# Mutations in a minibinder against an L,D-TPase catalytic domain-containing protein

The target is an L,D-TPase catalytic domain-containing protein from Bacteroidota.

Target sequence: MKLYSKFVFLTCSLAVIACNQPNNTKNEKPDPAEQRRIDSLETVKKAEEEAKKKPRTSEDIKLSKDLAYDKHTLEESYPYKDTNRVFQLDKIKEKLALVENFQRAPASYVVLQNHKNKNQEAPLVKKYKRNEYTRISDTLGNERYQSAPLYALGETERPSIYGRDGFLAKLRSSDTIPMVKIEGVSFEGTWETPKRYVKTIGDSVNFHHVVFVDVTNQNILTAERTGDCEWAIRSMNPATTGRHKPPYAQETPAGLYVVQEKKTKMYYYKDGTTNIEGYAPYASRFTNGAYVHGVPVNNPKGAIIEYSWSLGTTPRSHMCVRNASSHAKFVFDWAKKFNALVIVIE

Starting binder sequence: MLNFHQTLMKFQIIFESNKMTDEEKEEFNKHLYDLFYGKNPKKELEKLLKFLRKFVIVSGYSLSLDESGNNFPLTLYIYDKKSGKNYTFPMKR

Backbone model:
Amino acid sequence: MKLYSKFVFLTCSLAVIACNQPNNTKNEKPDPAEQRRIDSLETVKKAEEEAKKKPRTSEDIKLSKDLAYDKHTLEESYPYKDTNRVFQLDKIKEKLALVENFQRAPASYVVLQNHKNKNQEAPLVKKYKRNEYTRISDTLGNERYQSAPLYALGETERPSIYGRDGFLAKLRSSDTIPMVKIEGVSFEGTWETPKRYVKTIGDSVNFHHVVFVDVTNQNILTAERTGDCEWAIRSMNPATTGRHKPPYAQETPAGLYVVQEKKTKMYYYKDGTTNIEGYAPYASRFTNGAYVHGVPVNNPKGAIIEYSWSLGTTPRSHMCVRNASSHAKFVFDWAKKFNALVIVIE
Amino acid sequence: MLNFHQTLMKFQIIFESNKMTDEEKEEFNKHLYDLFYGKNPKKELEKLLKFLRKFVIVSGYSLSLDESGNNFPLTLYIYDKKSGKNYTFPMKR
Repeated sequence: MKLYSKFVFLTCSLAVIACNQPNNTKNEKPDPAEQRRIDSLETVKKAEEEAKKKPRTSEDIKLSKDLAYDKHTLEESYPYKDTNRVFQLDKIKEKLALVENFQRAPASYVVLQNHKNKNQEAPLVKKYKRNEYTRISDTLGNERYQSAPLYALGETERPSIYGRDGFLAKLRSSDTIPMVKIEGVSFEGTWETPKRYVKTIGDSVNFHHVVFVDVTNQNILTAERTGDCEWAIRSMNPATTGRHKPPYAQETPAGLYVVQEKKTKMYYYKDGTTNIEGYAPYASRFTNGAYVHGVPVNNPKGAIIEYSWSLGTTPRSHMCVRNASSHAKFVFDWAKKFNALVIVIE
Repeated sequence: MLNFHQTLMKFQIIFESNKMTDEEKEEFNKHLYDLFYGKNPKKELEKLLKFLRKFVIVSGYSLSLDESGNNFPLTLYIYDKKSGKNYTFPMKR
């Protein structure tokens, strides 16, 4: 008994008007007025194609606060001693425009890897120098140590530049051939490099989670893509980065890196021993031995320390990015391996 | 009004003028953190003031109680003999 009520159609269904435009006009000889109309339409079509080719700029980026972590949150401008520090939102938008641009078309992505030279020390580049740490680098300042060698197309003798551990690129050949062809994202140009340095991420990844580290203002900002050129600020916190102090401490290197590795506790050792001196909690590695992590605990069995007097002051680490331990945990959970970026700005 | 981090960052001036050691800076950080995030801010304020008086003159403070007895907003008035300057730290949780 009963029934029936399946007849509640909404005849307000969207009418899909299929305006398919086959190639049906090429054979006729139009009169002069029709030819002017055709020429005008072709002009508009060309302008539309050129507009689609324009790169995104910082002005195209809509960046708005929608926090997912709200402890120790900083304003865009905030006091530091008797002056102010800032989040450089214009630089952040500039980098987000680059992140939009490299992902506009489908691509297969790779990351360069050579942490601790595990994939072999790279050969000398054609033009090299020694830096203040007595290490070899290319003329762009990329160190040979822990880098992949990048060869000009067809070159077999010497690489031209280095690609740092953690650099992102697009795959432009098979990834199973001895010399893989890649187009830089973190670096400029199209190069070949031995396959042992190339970790394939694939064609189904989207870089919608970006960690910004500002070495000038000593702060950290996390941004998440919510739509076309639309990004949400998920956190705004203080951070402490690597200092320039040869021969030991290195600056956190500027650039665009892939999050490569996670360690719940990143242990560090007493010099030249296997004795663990302490740990840094919730560590996310992005290049070489550089991690985003919490406050170091100089006791391997010590409880997690949430905050230090030195966070957001001046560069103090050997290369890593220190932040409040709860914020490092947020980054650890939010910025997934091979699916998130760390961008270090000046 | 200053949150925890902003208070700590403005206090860097006093760290410098008084040549505070890293251990003393970390002790200040611990007291200030417990003042902002601890269960009993009045008790934590007393500990902070005892520590601060080793370095500066606390000229005064003003303190409000909320209905739970938590003491915020809090304003500290500090005279720093080393720099000859007065500082005001209006704080909120």

All structures and binding effects described here are predicted by computation, not measured.

## N29→D/Y33→H

With N29→D/Y33→H, predicted affinity falls sharply relative to the parent (the best design so far, here the starting binder). In the parent's second helix, N29 lies against target S308 and W309, while Y33 hydrogen-bonds to target K71 and rests on E306 and Y307. The mutant cannot be placed reliably on the target, so its contacts are unknown, and neither mutation can be blamed alone.

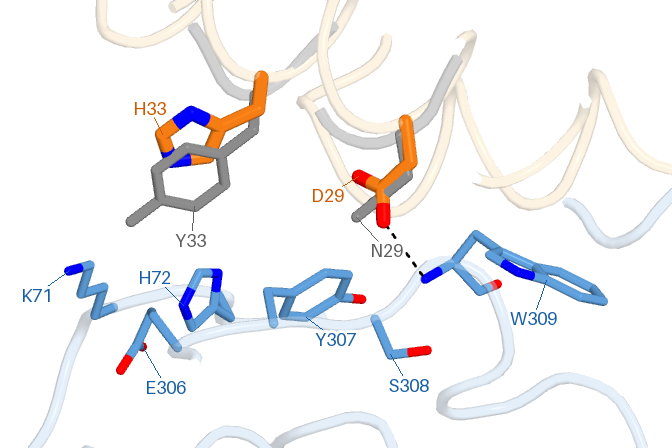
N29→D/Y33→H near target K71, Y307 and W309, with old side chains in gray, new ones in orange and target residues in blue. Throughout, dashed lines are the polar contacts of just the one model drawn; the text goes by what most predictions agree on, which may be fewer bonds.

## S59→K/N71→S

Judged against the parent, the predicted hold of S59→K/N71→S is neither firmer nor looser. Binder position 59 lies in a strand and 71 in a loop, and neither steadily touches the target before or after, which probably explains the tolerance. The parent is retained.

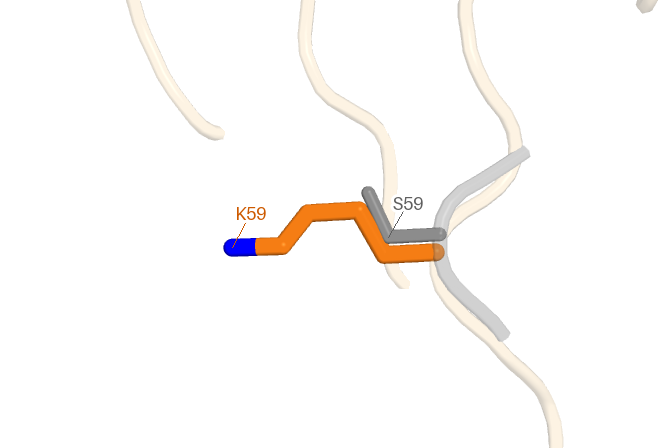
S59→K, with no target residue near enough to draw.

## Q6→A

Q6→A is expected to raise affinity for the target. Both side chains sit against target P79 from the binder's first helix, so the contacts alone do not explain the gain. Alanine may make the same contact without immobilizing a long polar side chain, and it also favors helices. This mutant becomes the parent.

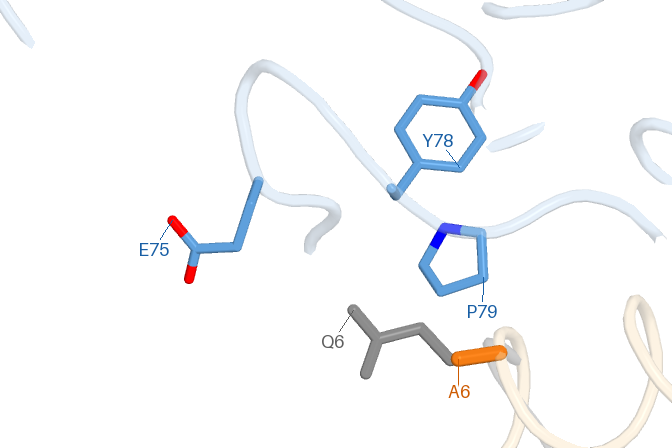
Q6→A beside target E75, Y78 and P79.

## E16→K/Y33→Q

The modeled complex suggests that E16→K/Y33→Q greatly loosens binding. In the first helix, E16 forms a salt bridge with target K81, whereas lysine puts two positive charges close together. Binder Q33 only grazes target Y307, giving up the tyrosine's hydrogen bond to K71 and its packing against H72 and E306. Both losses plausibly contribute, and neither mutation is kept.

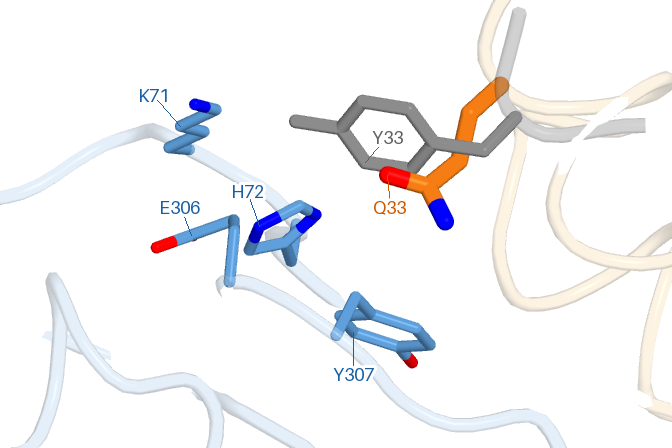
Y33→Q among target K71, H72, E306 and Y307.

## F4→A

With F4→A, the binder is predicted to rank far below the parent. F4, at the start of the first helix, leans on target Y307, while alanine makes no lasting contact. Binder N29 and Y33 also lose their contacts with Y307, suggesting that the phenyl ring helps seat both helices around this tyrosine. F4 stays.

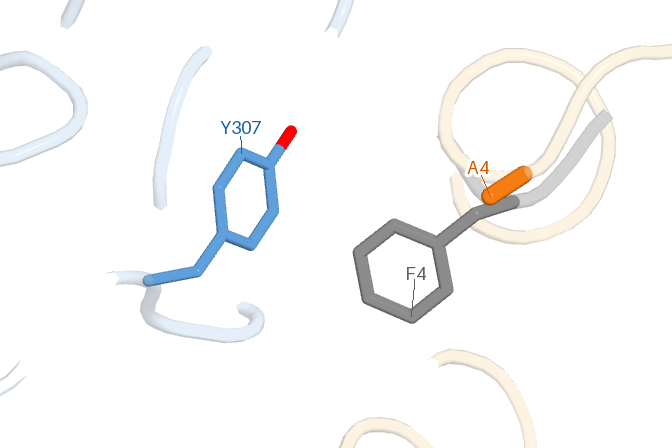
F4→A next to target Y307.

## Q12→H/I13→L

The Q12→H/I13→L mutant has higher computed affinity than the parent. In the first helix, H12 preserves glutamine's packing against target K81 and W309, and adds contact with T313 and a hydrogen bond to the W309 backbone. Binder L13 meets target K81 and D82, as isoleucine does. The new hydrogen bond is a plausible cause, but the two effects are not separated. Both mutations join A6 in the parent.

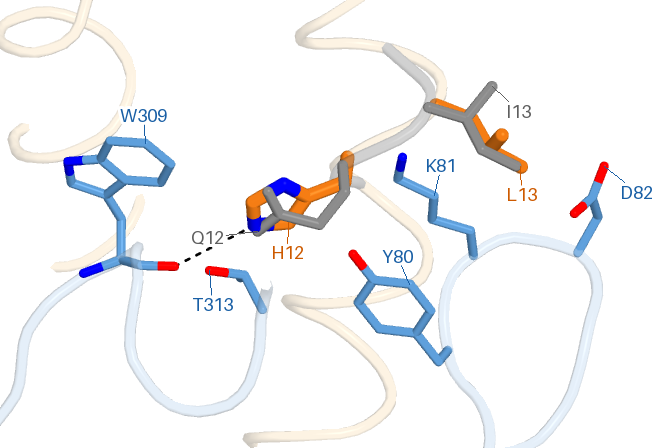
Q12→H/I13→L with target K81, D82, W309 and T313.

## F4→K

Compared with the parent, F4→K has a looser modeled grip on the target. Lysine merely brushes target H72 and Y307, and binder N29 loses its contact with target S308. A flexible, charged chain seems a poor substitute for a flat ring against Y307, and the mutation is dropped.

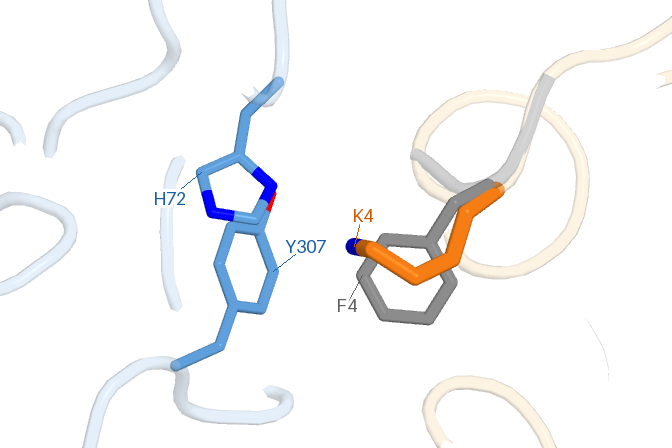
F4→K near target H72 and Y307.

## N3→G

N3→G is expected to leave affinity essentially intact. In this parent, N3, in the loop before the first helix, makes only marginal contact with target T73. Glycine makes no steady contact, but there appears to be little to lose. The parent is unchanged.

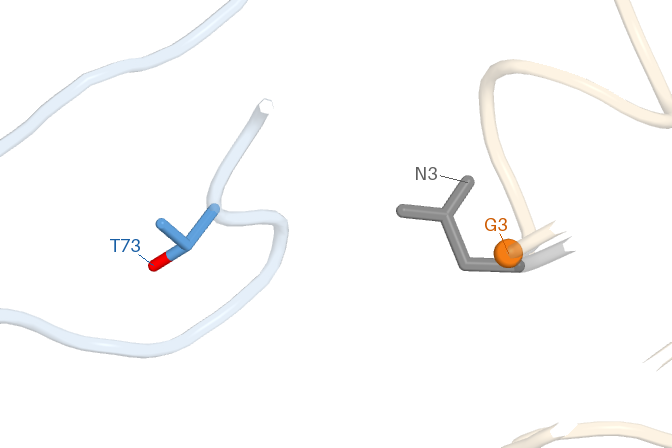
N3→G beside target T73.

## N29→M/N70→K

The model indicates that N29→M/N70→K tightens binding. Binder M29 gives up asparagine's hydrogen bond to the target Y307 backbone, but now packs against that residue as well as S308 and W309. A pliable nonpolar chain may suit these aromatic neighbors better than an amide does. Binder loop position 70 has no stable target contact either way, so M29 is the likelier contributor, although it is not tested alone. Both mutations are carried forward.

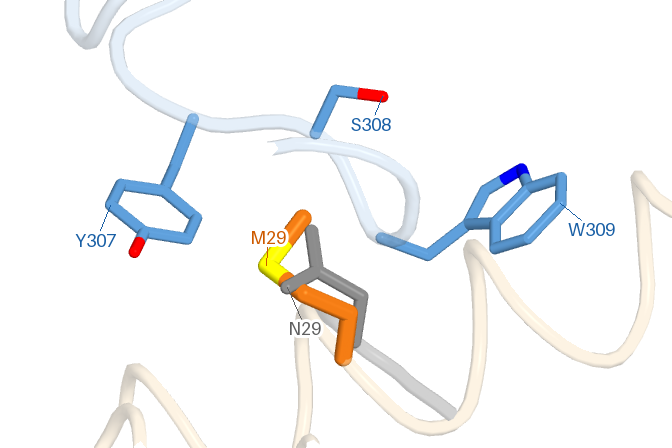
N29→M against target Y307, S308 and W309.

## L13→N/D22→P

With L13→N/D22→P, the binder is expected to rank below the parent. N13 still touches target K81 but exchanges packing against D82 for a hydrogen bond. In the second helix, D22 rests on target W309, which proline scarcely reaches. Lost packing at either site may outweigh the new bond, and the pair is discarded.

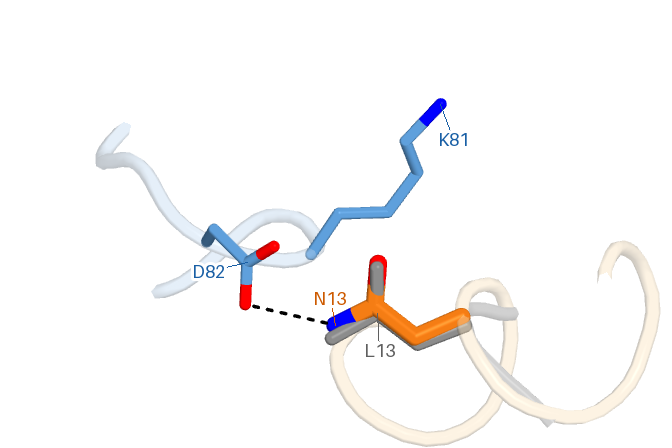
L13→N beside target K81 and D82.

## K25→Y

The K25→Y mutant has much lower predicted affinity than the parent. Both residues lie against target W309 from the second helix, so the local contact does not explain the drop. Elsewhere, binder L8, K10 and Y37 lose their packing against target W309, P79 and K71, respectively. The bulky ring may disturb how the helices settle on the target. K25 is retained.

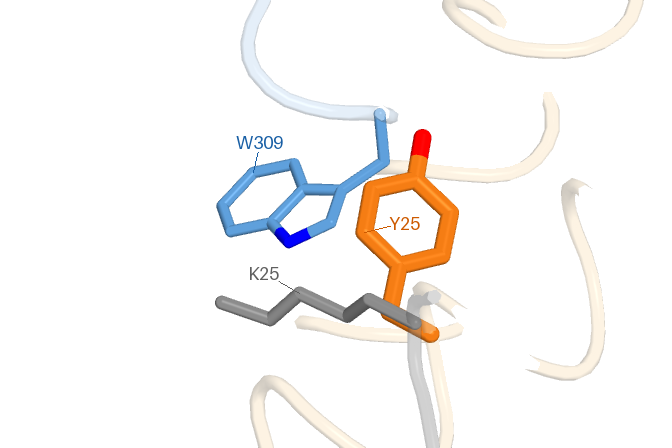
K25→Y next to target W309.

## F4→I/Y33→E

Set against the parent, the computed hold of F4→I/Y33→E is far looser. Neither new residue keeps a steady contact, so target Y307 loses both aromatic partners. The binder shifts, separating its E26 from target W309 and its M29 from target Y307. Branched isoleucine may fit poorly, and glutamate may be repelled by target E306. Neither is adopted.

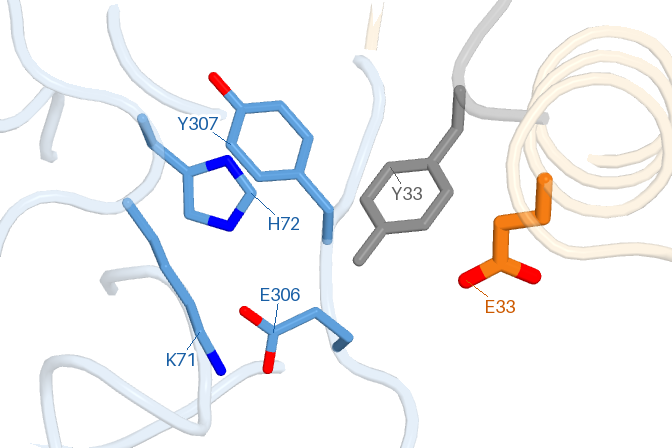
Y33→E near target K71, H72, E306 and Y307.

## A6→V/M9→K

A6→V/M9→K is expected to lower affinity severely. Valine, like alanine, touches target P79. Further along the first helix, K9 keeps methionine's contact with target Y80 and its backbone hydrogen bond with K81, but trades T313 for G312 and bonds to the L311 backbone. Binder N3, H5 and L8 lose contacts with target T73, Y78 and W309, respectively. Placing a charge in methionine's site may be costly, though valine's bulk could also matter. The parent stands.

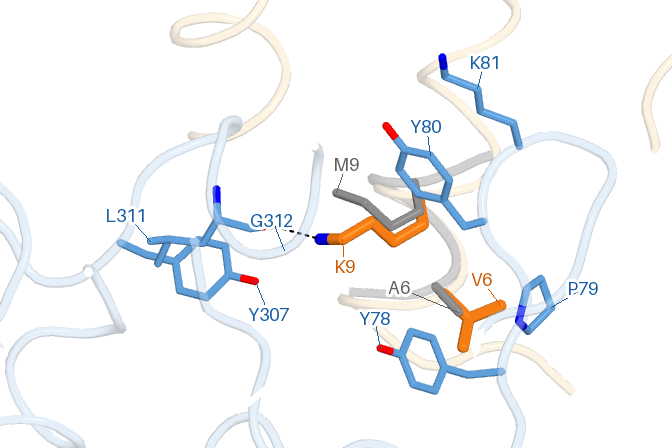
A6→V/M9→K among target P79, Y80, K81, L311 and G312.

## F4→L/K25→M

The modeled complex suggests that F4→L/K25→M weakens binding. L4 still meets target Y307, M25 still meets target W309, and binder E26 gains hydrogen bonds to target S308 and W309. However, binder N3 and M9 lose their bonds to the target backbone, and K10 leaves target P79. Either mutation may subtly unsettle the first helix, and neither is kept.

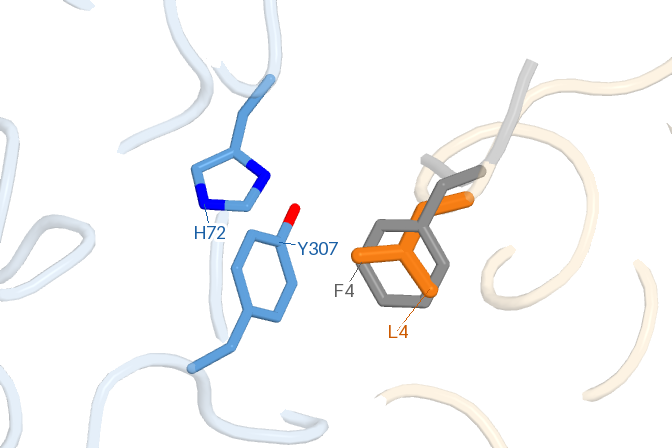
F4→L beside target H72 and Y307.

## The final design

The best design carries Q6→A/Q12→H/I13→L/N29→M/N70→K. Its interface is modeled with confidence, and it is predicted to bind far better than the starting binder.

Final sequence: MLNFHATLMKFHLIFESNKMTDEEKEEFMKHLYDLFYGKNPKKELEKLLKFLRKFVIVSGYSLSLDESGKNFPLTLYIYDKKSGKNYTFPMKR

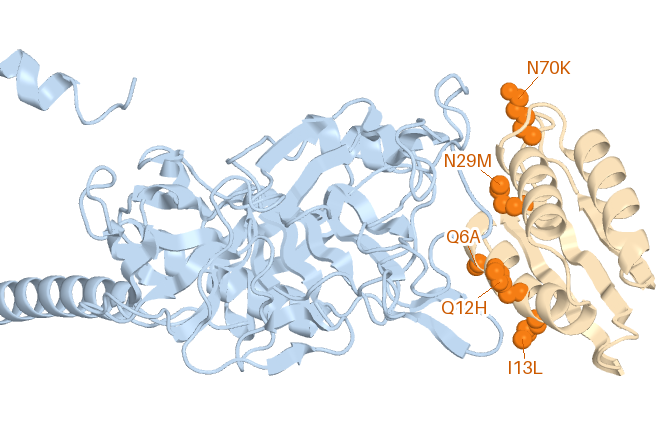
The final complex, with the target pale blue, the binder pale orange and the mutated side chains as orange spheres.

## What the target favors

The predictions favor close packing by two helices around target Y307 and W309. At Y307, they prefer binder F4 to alanine or lysine, and support nonpolar M29 and aromatic Y33, though the evidence for these last two comes only from paired mutations. At W309, they favor a binder with H12 and E26 bonding to the target backbone, and lysine rather than tyrosine at position 25. Along target P79 to D82, the favored combination is a small A6, uncharged M9 and L13, and an acidic E16 facing target K81.

The changes to avoid, on these predictions, are replacing the ring at binder position 4 or 33, adding one at 25 and, less certainly, placing a positive charge at 9 or 16. Binder positions 3, 59 and 71 appear to tolerate the substitutions tried.